Target, the methicillin resistance regulatory protein MecI: METLTKTEEKVMHILWHLKKGFVKDVLERMGEPQPPYNTISSLIRLLEKKGFVGHTAYGKTHEYHPLISKAAYRKFVFKNYLASYFEGSPEKVVSFMVKEQELSPEEIRKMLELLEKNDSAN

Starting antibody Fv: VH: QVQLVQSGAEVKKPGSSVKVSCKASGYDLEFYGIEWVRQAPGQGLEWMGIIYPGADYIDYNQRFKGRVTITADESTSTAYMELSSLRSEDTAVYYCARGLGKGLGALDLWGQGTLVTVSS VL: DIVMTQTPLSLSVTPGQPASISCRSSQSLVYGEDYTYLHWYLQKPGQSPQLLIYEGSKRFSGVPDRFSGSGSGTDFTLKISRVEAEDVGVYYCMQSLQKPYTFGQGTKLEIK

Here is the predicted structure of the unmutated complex.
Amino acid sequence: METLTKTEEKVMHILWHLKKGFVKDVLERMGEPQPPYNTISSLIRLLEKKGFVGHTAYGKTHEYHPLISKAAYRKFVFKNYLASYFEGSPEKVVSFMVKEQELSPEEIRKMLELLEKNDSAN
Amino acid sequence: QVQLVQSGAEVKKPGSSVKVSCKASGYDLEFYGIEWVRQAPGQGLEWMGIIYPGADYIDYNQRFKGRVTITADESTSTAYMELSSLRSEDTAVYYCARGLGKGLGALDLWGQGTLVTVSS
Amino acid sequence: DIVMTQTPLSLSVTPGQPASISCRSSQSLVYGEDYTYLHWYLQKPGQSPQLLIYEGSKRFSGVPDRFSGSGSGTDFTLKISRVEAEDVGVYYCMQSLQKPYTFGQGTKLEIK
Repeated sequence: METLTKTEEKVMHILWHLKKGFVKDVLERMGEPQPPYNTISSLIRLLEKKGFVGHTAYGKTHEYHPLISKAAYRKFVFKNYLASYFEGSPEKVVSFMVKEQELSPEEIRKMLELLEKNDSAN
Repeated sequence: QVQLVQSGAEVKKPGSSVKVSCKASGYDLEFYGIEWVRQAPGQGLEWMGIIYPGADYIDYNQRFKGRVTITADESTSTAYMELSSLRSEDTAVYYCARGLGKGLGALDLWGQGTLVTVSS
Repeated sequence: DIVMTQTPLSLSVTPGQPASISCRSSQSLVYGEDYTYLHWYLQKPGQSPQLLIYEGSKRFSGVPDRFSGSGSGTDFTLKISRVEAEDVGVYYCMQSLQKPYTFGQGTKLEIK
């Protein structure tokens, strides 16, 4: 699986929300100013070649749908970030978040409770 | 080792149902689809349907008129194909196969096949 | 449904000689110039099908370079430059452009 560009991610977020759509449906949600139709059409076809989307053919027109879920892609990206920026260490992620005030003691406590619940279930 | 291992051969009576399993190992079923293809004795290949469990996407060959149901259990890495209201012409080897992902629907990995015999 | 027609349906080839198999579709399998939804499989006796060529011309990993795919639009060809005994089996073309995906009838290759 490959990491997506910023524009590719935006298109995937639109398709994950829509479940399925034509190029025009994606364009309508790209915001202002809209990119050219051919730019988005070519990008979606590239996403198909990369295995992120599939299509259903209606004559000459294709309706596209995701083949990789948002959850699956998030997991992949997080693993890459963990490896690249945190030496594969979840502890360093938590330390960074505490240092940057992105985690409070209350939030850490809640995370520990969730881990204990999951261990009991597993 | 990347492989698809299917359940064993079955002998069924007309009007009954069969459920064939396909266990994926050596890769993550969340990122790939599973497709089902059958082959009647001495005949060619017939596509039955597809499931992408991670994307919640399923599609069927309408020739089976709602008799086929494809499911998957990601926790066990197993896909299932159930064919109901069996007829003698449903006698075939049933294959599961995996898409290449990057190959525009090419099927790069195939199970060993499951012979289903429908006879009275 | 897209109809896939293979010719010939049977081939008998002397070892070391070339072989050529044609696949014709009822509509174009090429979308957006470089997106070809045509694939070739070999089913050896007693085995499951195996991928040979994908996207019209790309050899799958481990496939000998004596196999090549060509063609565009509705007309596609699989060529074997020098047939070997291990190439015996039934060859299928398949389209993945439109559901249901469909296969050609198969071409049985035998050694003389």

The site spanned a helical stretch from Arg45 to Lys50, strand residues including His55 and His62, the Leu67 to Ser69 loop, and helical Ala72 and Lys75. Target residues are unprefixed, H: and L: mark the antibody's heavy and light chains, and numbering is sequential along each chain. Every structure and effect on binding described here came from computation, not experiment.

## Mutant 1

L:Y37K replaced a tyrosine that hydrogen-bonded to Glu48 and lay against His55, while L:K58G removed a positive charge near Lys49. Predicted affinity declined sharply, leaving the starting antibody as the working design. No reliable complex emerged, so losing the tyrosine's contacts was only a plausible cause.

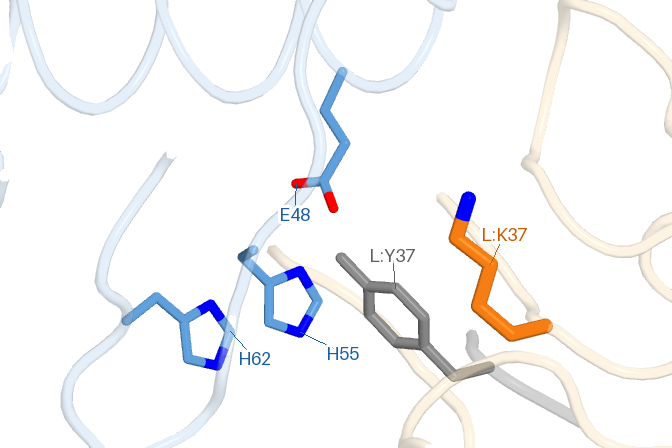
L:Y37K with Glu48, His55 and His62, showing the old side chain in gray, the new in orange and target residues in blue. These views use one predicted model apiece and draw its polar contacts as dashes; some don't hold up in repeat predictions, and the text doesn't count them.

## Mutant 2

H:F31N removed a ring resting on Met1 and Ala72, and L:E55Y removed a salt bridge to Lys49. The modelled complex appeared far less stable than the working design's. The antibody could not be placed with confidence, and either loss might have been responsible.

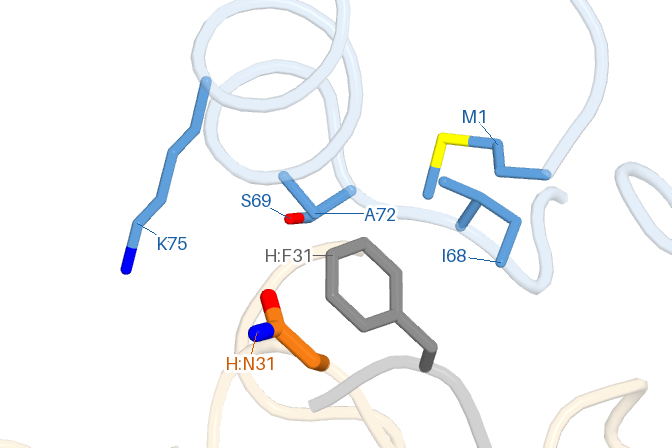
H:F31N with Met1, Ile68, Ala72 and Lys75.

## Mutant 3

H:K102R changed a lysine that grazed Lys49 and Lys50, and L:Y37D replaced the tyrosine bonded to Glu48. The mutant was predicted to be a much inferior binder. Its binding geometry was uncertain, but a carboxylate beside Glu48 could have turned a hydrogen bond into repulsion.

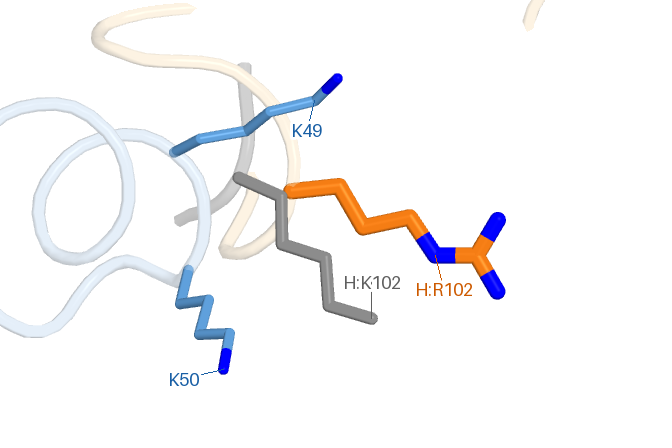
H:K102R with Lys49 and Lys50.

## Mutant 4

H:E30D shortened an acid that touched Ala72 and paired with Lys75, while L:S96R enlarged a residue scarcely reaching His55. Calculations indicated that the pair favored complex formation, and it became the working design. H:Asp30 kept the salt bridge, L:Arg96 remained marginal, and H:Gly103 gained a backbone hydrogen bond with Lys49. A small loop adjustment may have helped, though neither mutation could be credited alone.

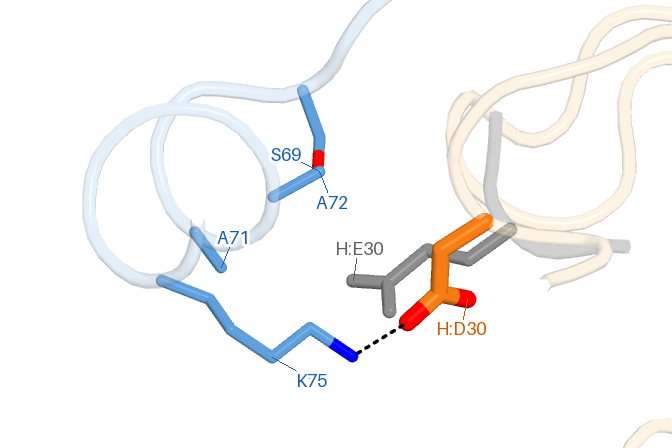
H:E30D with Ser69, Ala72 and Lys75.

## Mutant 5

H:D28E lengthened another acid paired with Lys75. Its computed affinity came out behind the working design's. H:Glu28 bridged both Lys75 and Lys79, and the H:Gly54 backbone gained a hydrogen bond to Ser69, so the contacts did not explain the decline.

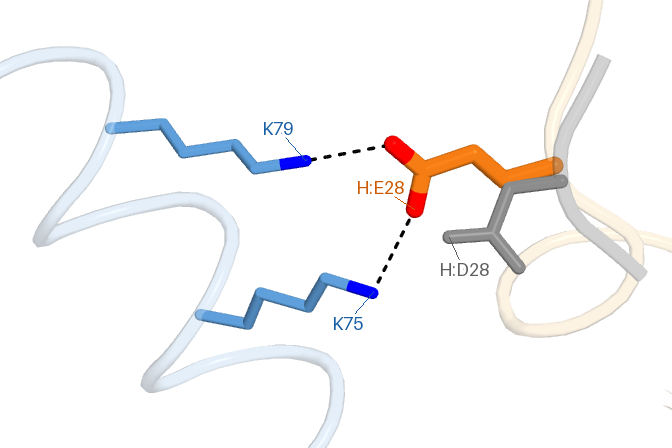
H:D28E with Lys75 and Lys79.

## Mutant 6

H:G101A and L:G32E replaced two glycines, the first skimming Lys50 and Gly51, the second Arg45. Predicted affinity improved, and both were carried forward. H:Ala101 made only light contact, but L:Glu32 settled against Arg45, L:Asp34 formed a salt bridge to it, and H:Lys102 reached Glu2. The H:Gly103 hydrogen bond disappeared. Surrounding Arg45 with acids may have helped, as may stiffening the loops.

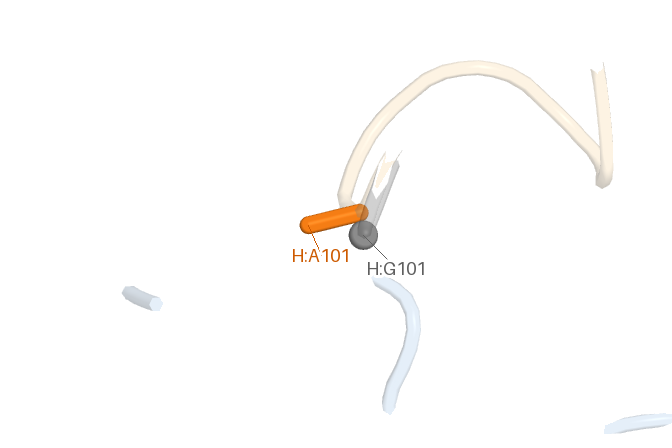
H:G101A, with no target residue near enough to draw.

## Mutant 7

L:Y35N put a small amide in place of a ring lying against Arg45 and Lys49. The modelled complex appeared more stable, and this became the working design. L:Asn35 hydrogen-bonded to Lys49 and the Arg45 backbone, while L:Tyr31 gained a bond to the His62 backbone and L:Tyr37 packed against His62. A short polar group probably suited this charged helix better than a ring.

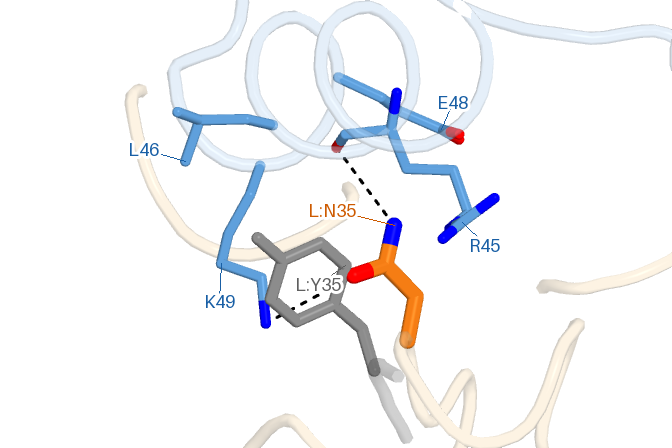
L:Y35N with Arg45, Glu48 and Lys49.

## Mutant 8

H:L104F enlarged a leucine resting on Glu48 and Lys49, and L:D34W replaced the acid paired with Arg45. The prediction was for a far poorer binder. H:Phe104 kept the leucine's partners, but L:Trp34 only brushed Ser42 and Arg45, and L:Asn35 lost its hydrogen bonds. Disruption of this polar network was the likeliest cause.

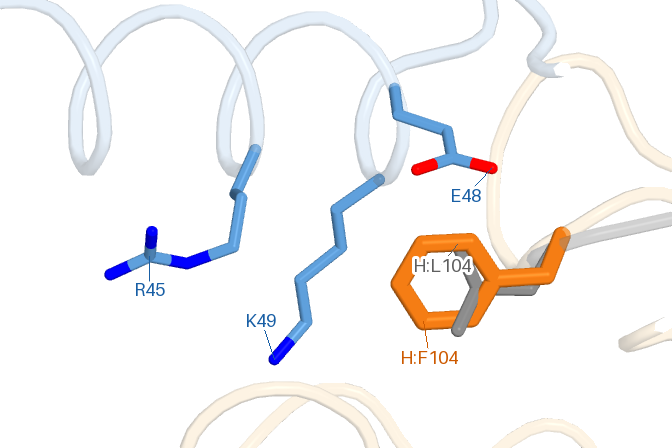
H:L104F with Arg45, Glu48 and Lys49.

## Mutant 9

L:Q98V shortened a side chain packed against Ala57. Calculations indicated that it was about neutral toward complex formation, and it was not kept. The valine hardly reached Ala57, and L:Tyr37 lost its packing with His62, suggesting that neither contact mattered much.

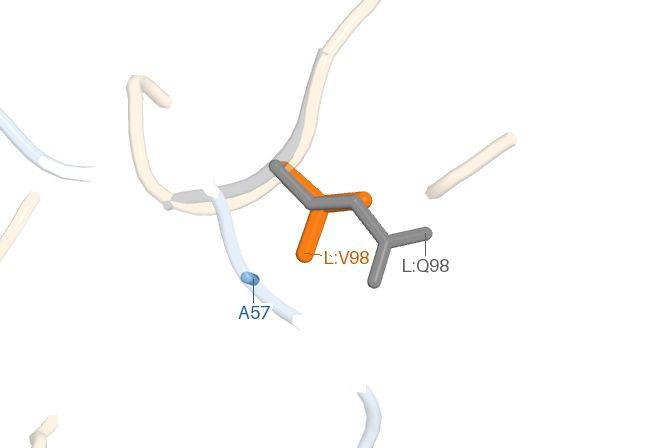
L:Q98V with Ala57.

## Mutant 10

H:Y52H changed a ring lying on Leu67, and H:A101F enlarged an alanine whose backbone by now hydrogen-bonded to that of Gly51. Predicted affinity came out roughly even, and the working design stood. H:His52 still met Leu67, while H:Phe101 exchanged the hydrogen bond for packing with Met1, Gly51 and Ile68, and H:Lys102 stopped packing against Glu2. Gains and losses may have cancelled.

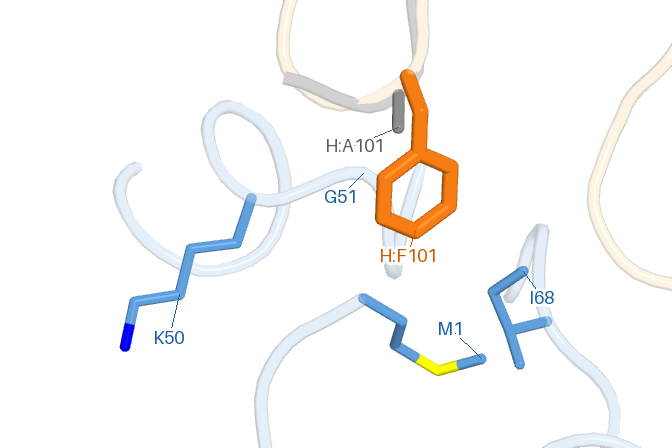
H:A101F with Met1, Gly51 and Ile68.

## Mutant 11

L:R96G removed an arginine in only glancing contact with His55. Computed affinity declined. Glycine was equally marginal, but packing was lost between L:Asp34 and Arg45 and between L:Gln98 and Ala57. The effect was probably indirect, perhaps through a more flexible CDR-L3.

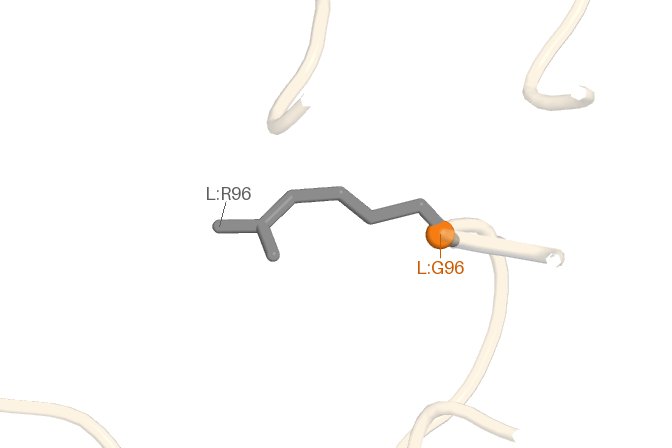
L:R96G, with no target residue within drawing range.

## Mutant 12

H:F31V shrank a residue nestled among Met1, Ile68, Ala72, Lys75 and Phe76, while H:G54W enlarged one at the fringe of Ser69. The modelled complex appeared less stable. H:Trp54 bonded to the Leu67 backbone and covered Ile68 and Ser69, but H:Val31 merely grazed Ile68. H:Ala55 also left Leu67, and L:Glu55 lost its salt bridge to Lys49. The new contacts apparently could not make up for those lost.

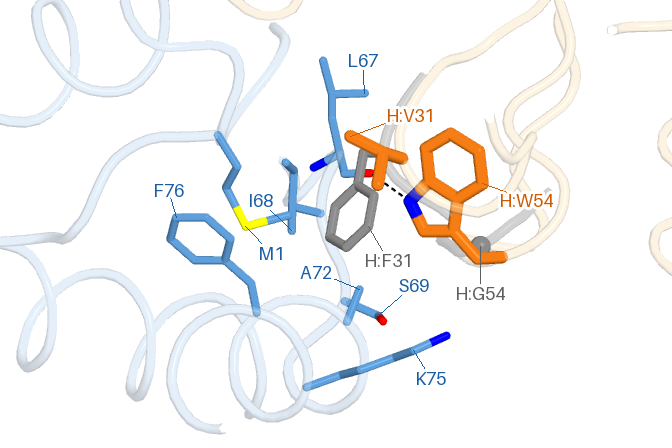
H:F31V and H:G54W with Met1, Leu67, Ile68, Ser69, Ala72 and Phe76.

## Mutant 13

H:A101Y and L:L97H changed residues whose backbones hydrogen-bonded to Gly51 and His55, respectively. The mutant was predicted to be an inferior binder. L:His97 kept its bond and added contact with His62, whereas H:Tyr101 lost its bond and leaned on Met1. L:Tyr31 also lost a bond to the Lys60 backbone, and Lys49 switched partners from L:Glu55 to L:Asp34. The missing hydrogen bonds may have outweighed the added packing.

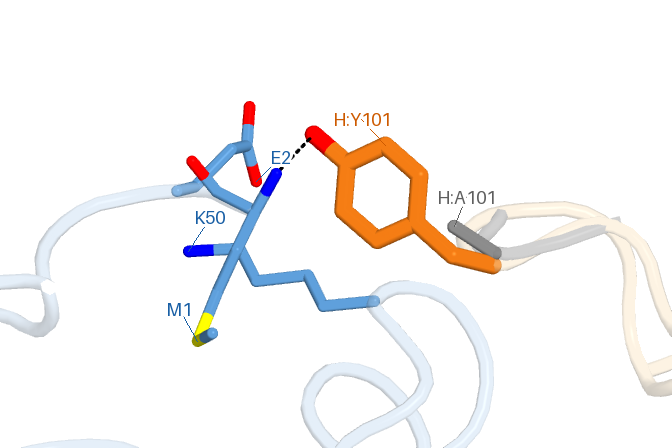
H:A101Y with Met1, Glu2 and Lys50.

## Mutant 14

H:Y52W enlarged the ring on Leu67, and L:Y31E replaced a tyrosine that packed against Arg45 and His62 and bonded to the Lys60 and His62 backbones. Calculations indicated that the pair strongly disfavored complex formation. H:Trp52 still touched Leu67, but L:Glu31 kept only the His62 packing. Although L:Glu33 engaged Ser42 and Arg45, H:Asp30 lost its bridge to Lys75. Removing the tyrosine probably hurt, though the tryptophan could have contributed.

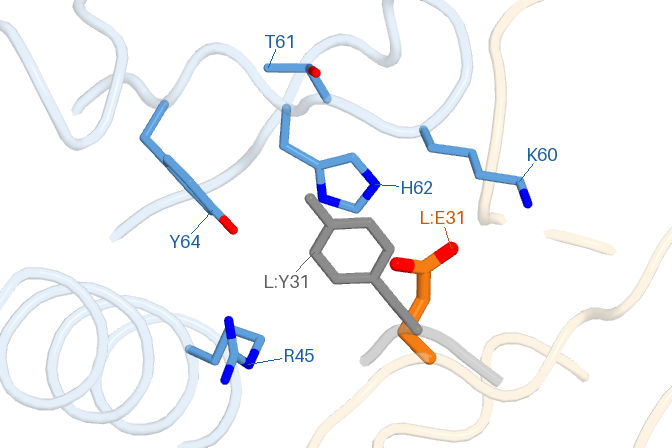
L:Y31E with Arg45, Lys60 and His62.

## Mutant 15

H:A101E and H:L104K introduced charges at the alanine bonded to Gly51 and the leucine lying on Glu48 and Lys49. Predicted affinity came out far behind. With no dependable model of the complex, repulsion between H:Lys104 and Lys49 or the cost of burying charges remained conjecture.

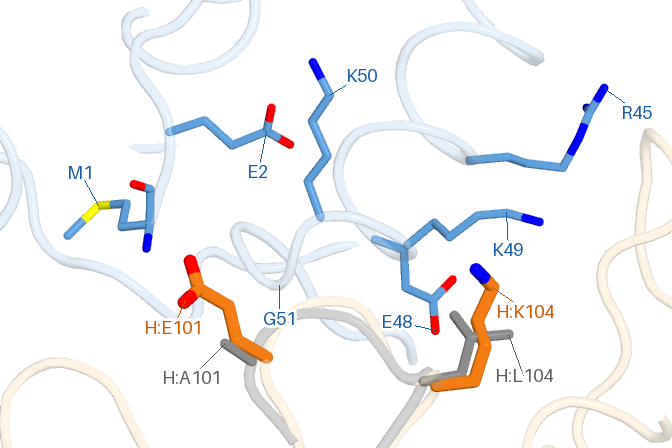
H:A101E and H:L104K laid onto the earlier design's pose, with Glu48, Lys49, Lys50 and Gly51.

## Mutant 16

H:A101Y, this time alone, replaced the alanine bonded to Gly51. Predicted affinity declined. The tyrosine again traded that bond for contact with Met1, so it could have accounted for mutant 13. Unlike phenylalanine in mutant 10, it did not pack against Gly51 or Ile68, perhaps because its hydroxyl fitted poorly there.

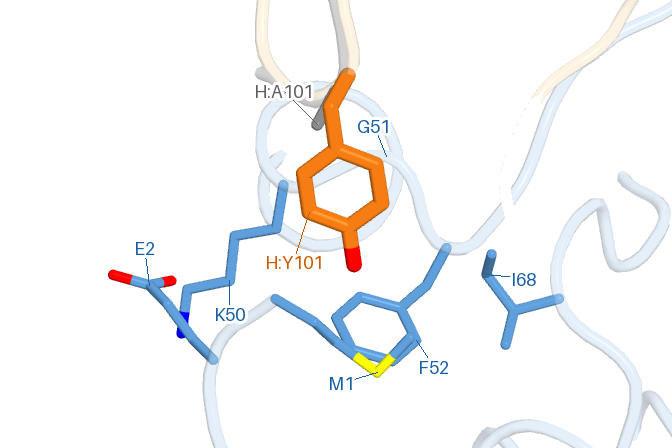
H:A101Y with Met1, Gly51 and Ile68.

## Mutant 17

L:N35F replaced the amide that hydrogen-bonded to Lys49 and the Arg45 backbone. The modelled complex appeared far less stable. The ring lay against both residues without those bonds, L:Asp34 lost its bridge to Arg45, and L:Tyr31 lost its bond to His62. Together with mutant 7, this suggested that asparagine supported a polar network that neither aromatic residue could match.

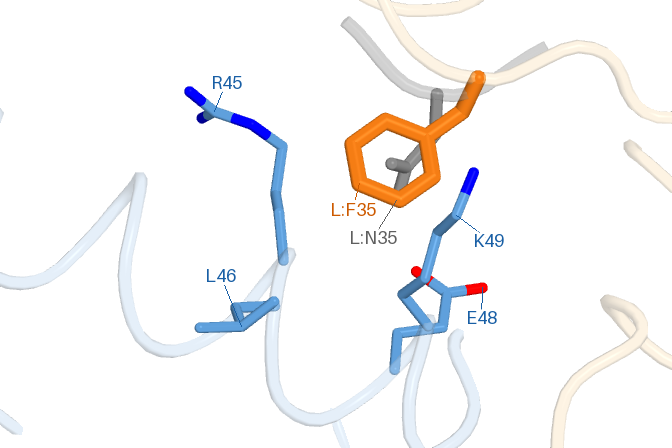
L:N35F with Arg45, Glu48 and Lys49.

## The design and its target

The best design overall was mutant 7: VH: QVQLVQSGAEVKKPGSSVKVSCKASGYDLDFYGIEWVRQAPGQGLEWMGIIYPGADYIDYNQRFKGRVTITADESTSTAYMELSSLRSEDTAVYYCARGLAKGLGALDLWGQGTLVTVSS VL: DIVMTQTPLSLSVTPGQPASISCRSSQSLVYEEDNTYLHWYLQKPGQSPQLLIYEGSKRFSGVPDRFSGSGSGTDFTLKISRVEAEDVGVYYCMQRLQKPYTFGQGTKLEIK

It carried H:E30D, H:G101A, L:G32E, L:Y35N and L:S96R. It was predicted to bind far better than the starting antibody, with moderate confidence in the modelled interface.

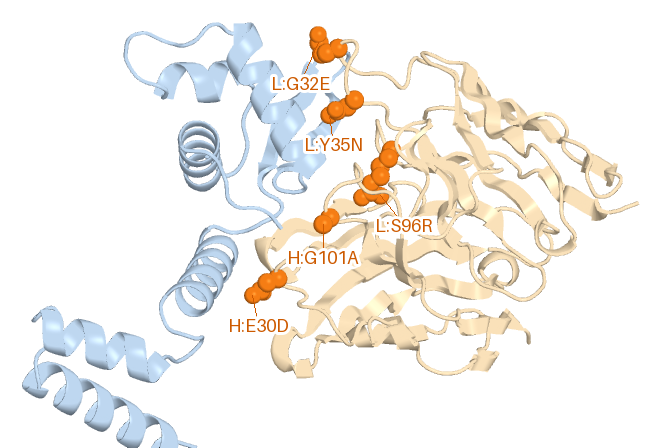
The whole final complex, with the target in pale blue, the binder in pale orange and side chains that differ from the start as orange spheres.

The predictions favored short polar and acidic groups facing Arg45 and Lys49, most clearly L:Asn35, accompanied by L:Glu32, L:Asp34 and L:Glu55. They also favored keeping the hydrogen-bonding rings of L:Tyr31 and L:Tyr37, the nonpolar ring of H:Phe31 near Ile68 and Phe76, and aliphatic H:Leu104, although these were changed only in double mutants. H:Asp28 and H:Asp30 supplied short acids for Lys75, small H:Ala101 allowed the backbone bond to Gly51, and L:Arg96 seemed to help indirectly. H:Tyr52 and L:Gln98 appeared more tolerant of change.

Single mutations argued against an aromatic ring at L:35, glycine at L:96, tyrosine at H:101 and a longer acid at H:28. Added bulk or extra contacts did not reliably improve predicted binding, and the models favored preserving the hydrogen bonds and salt bridges around Arg45, Glu48, Lys49 and His62.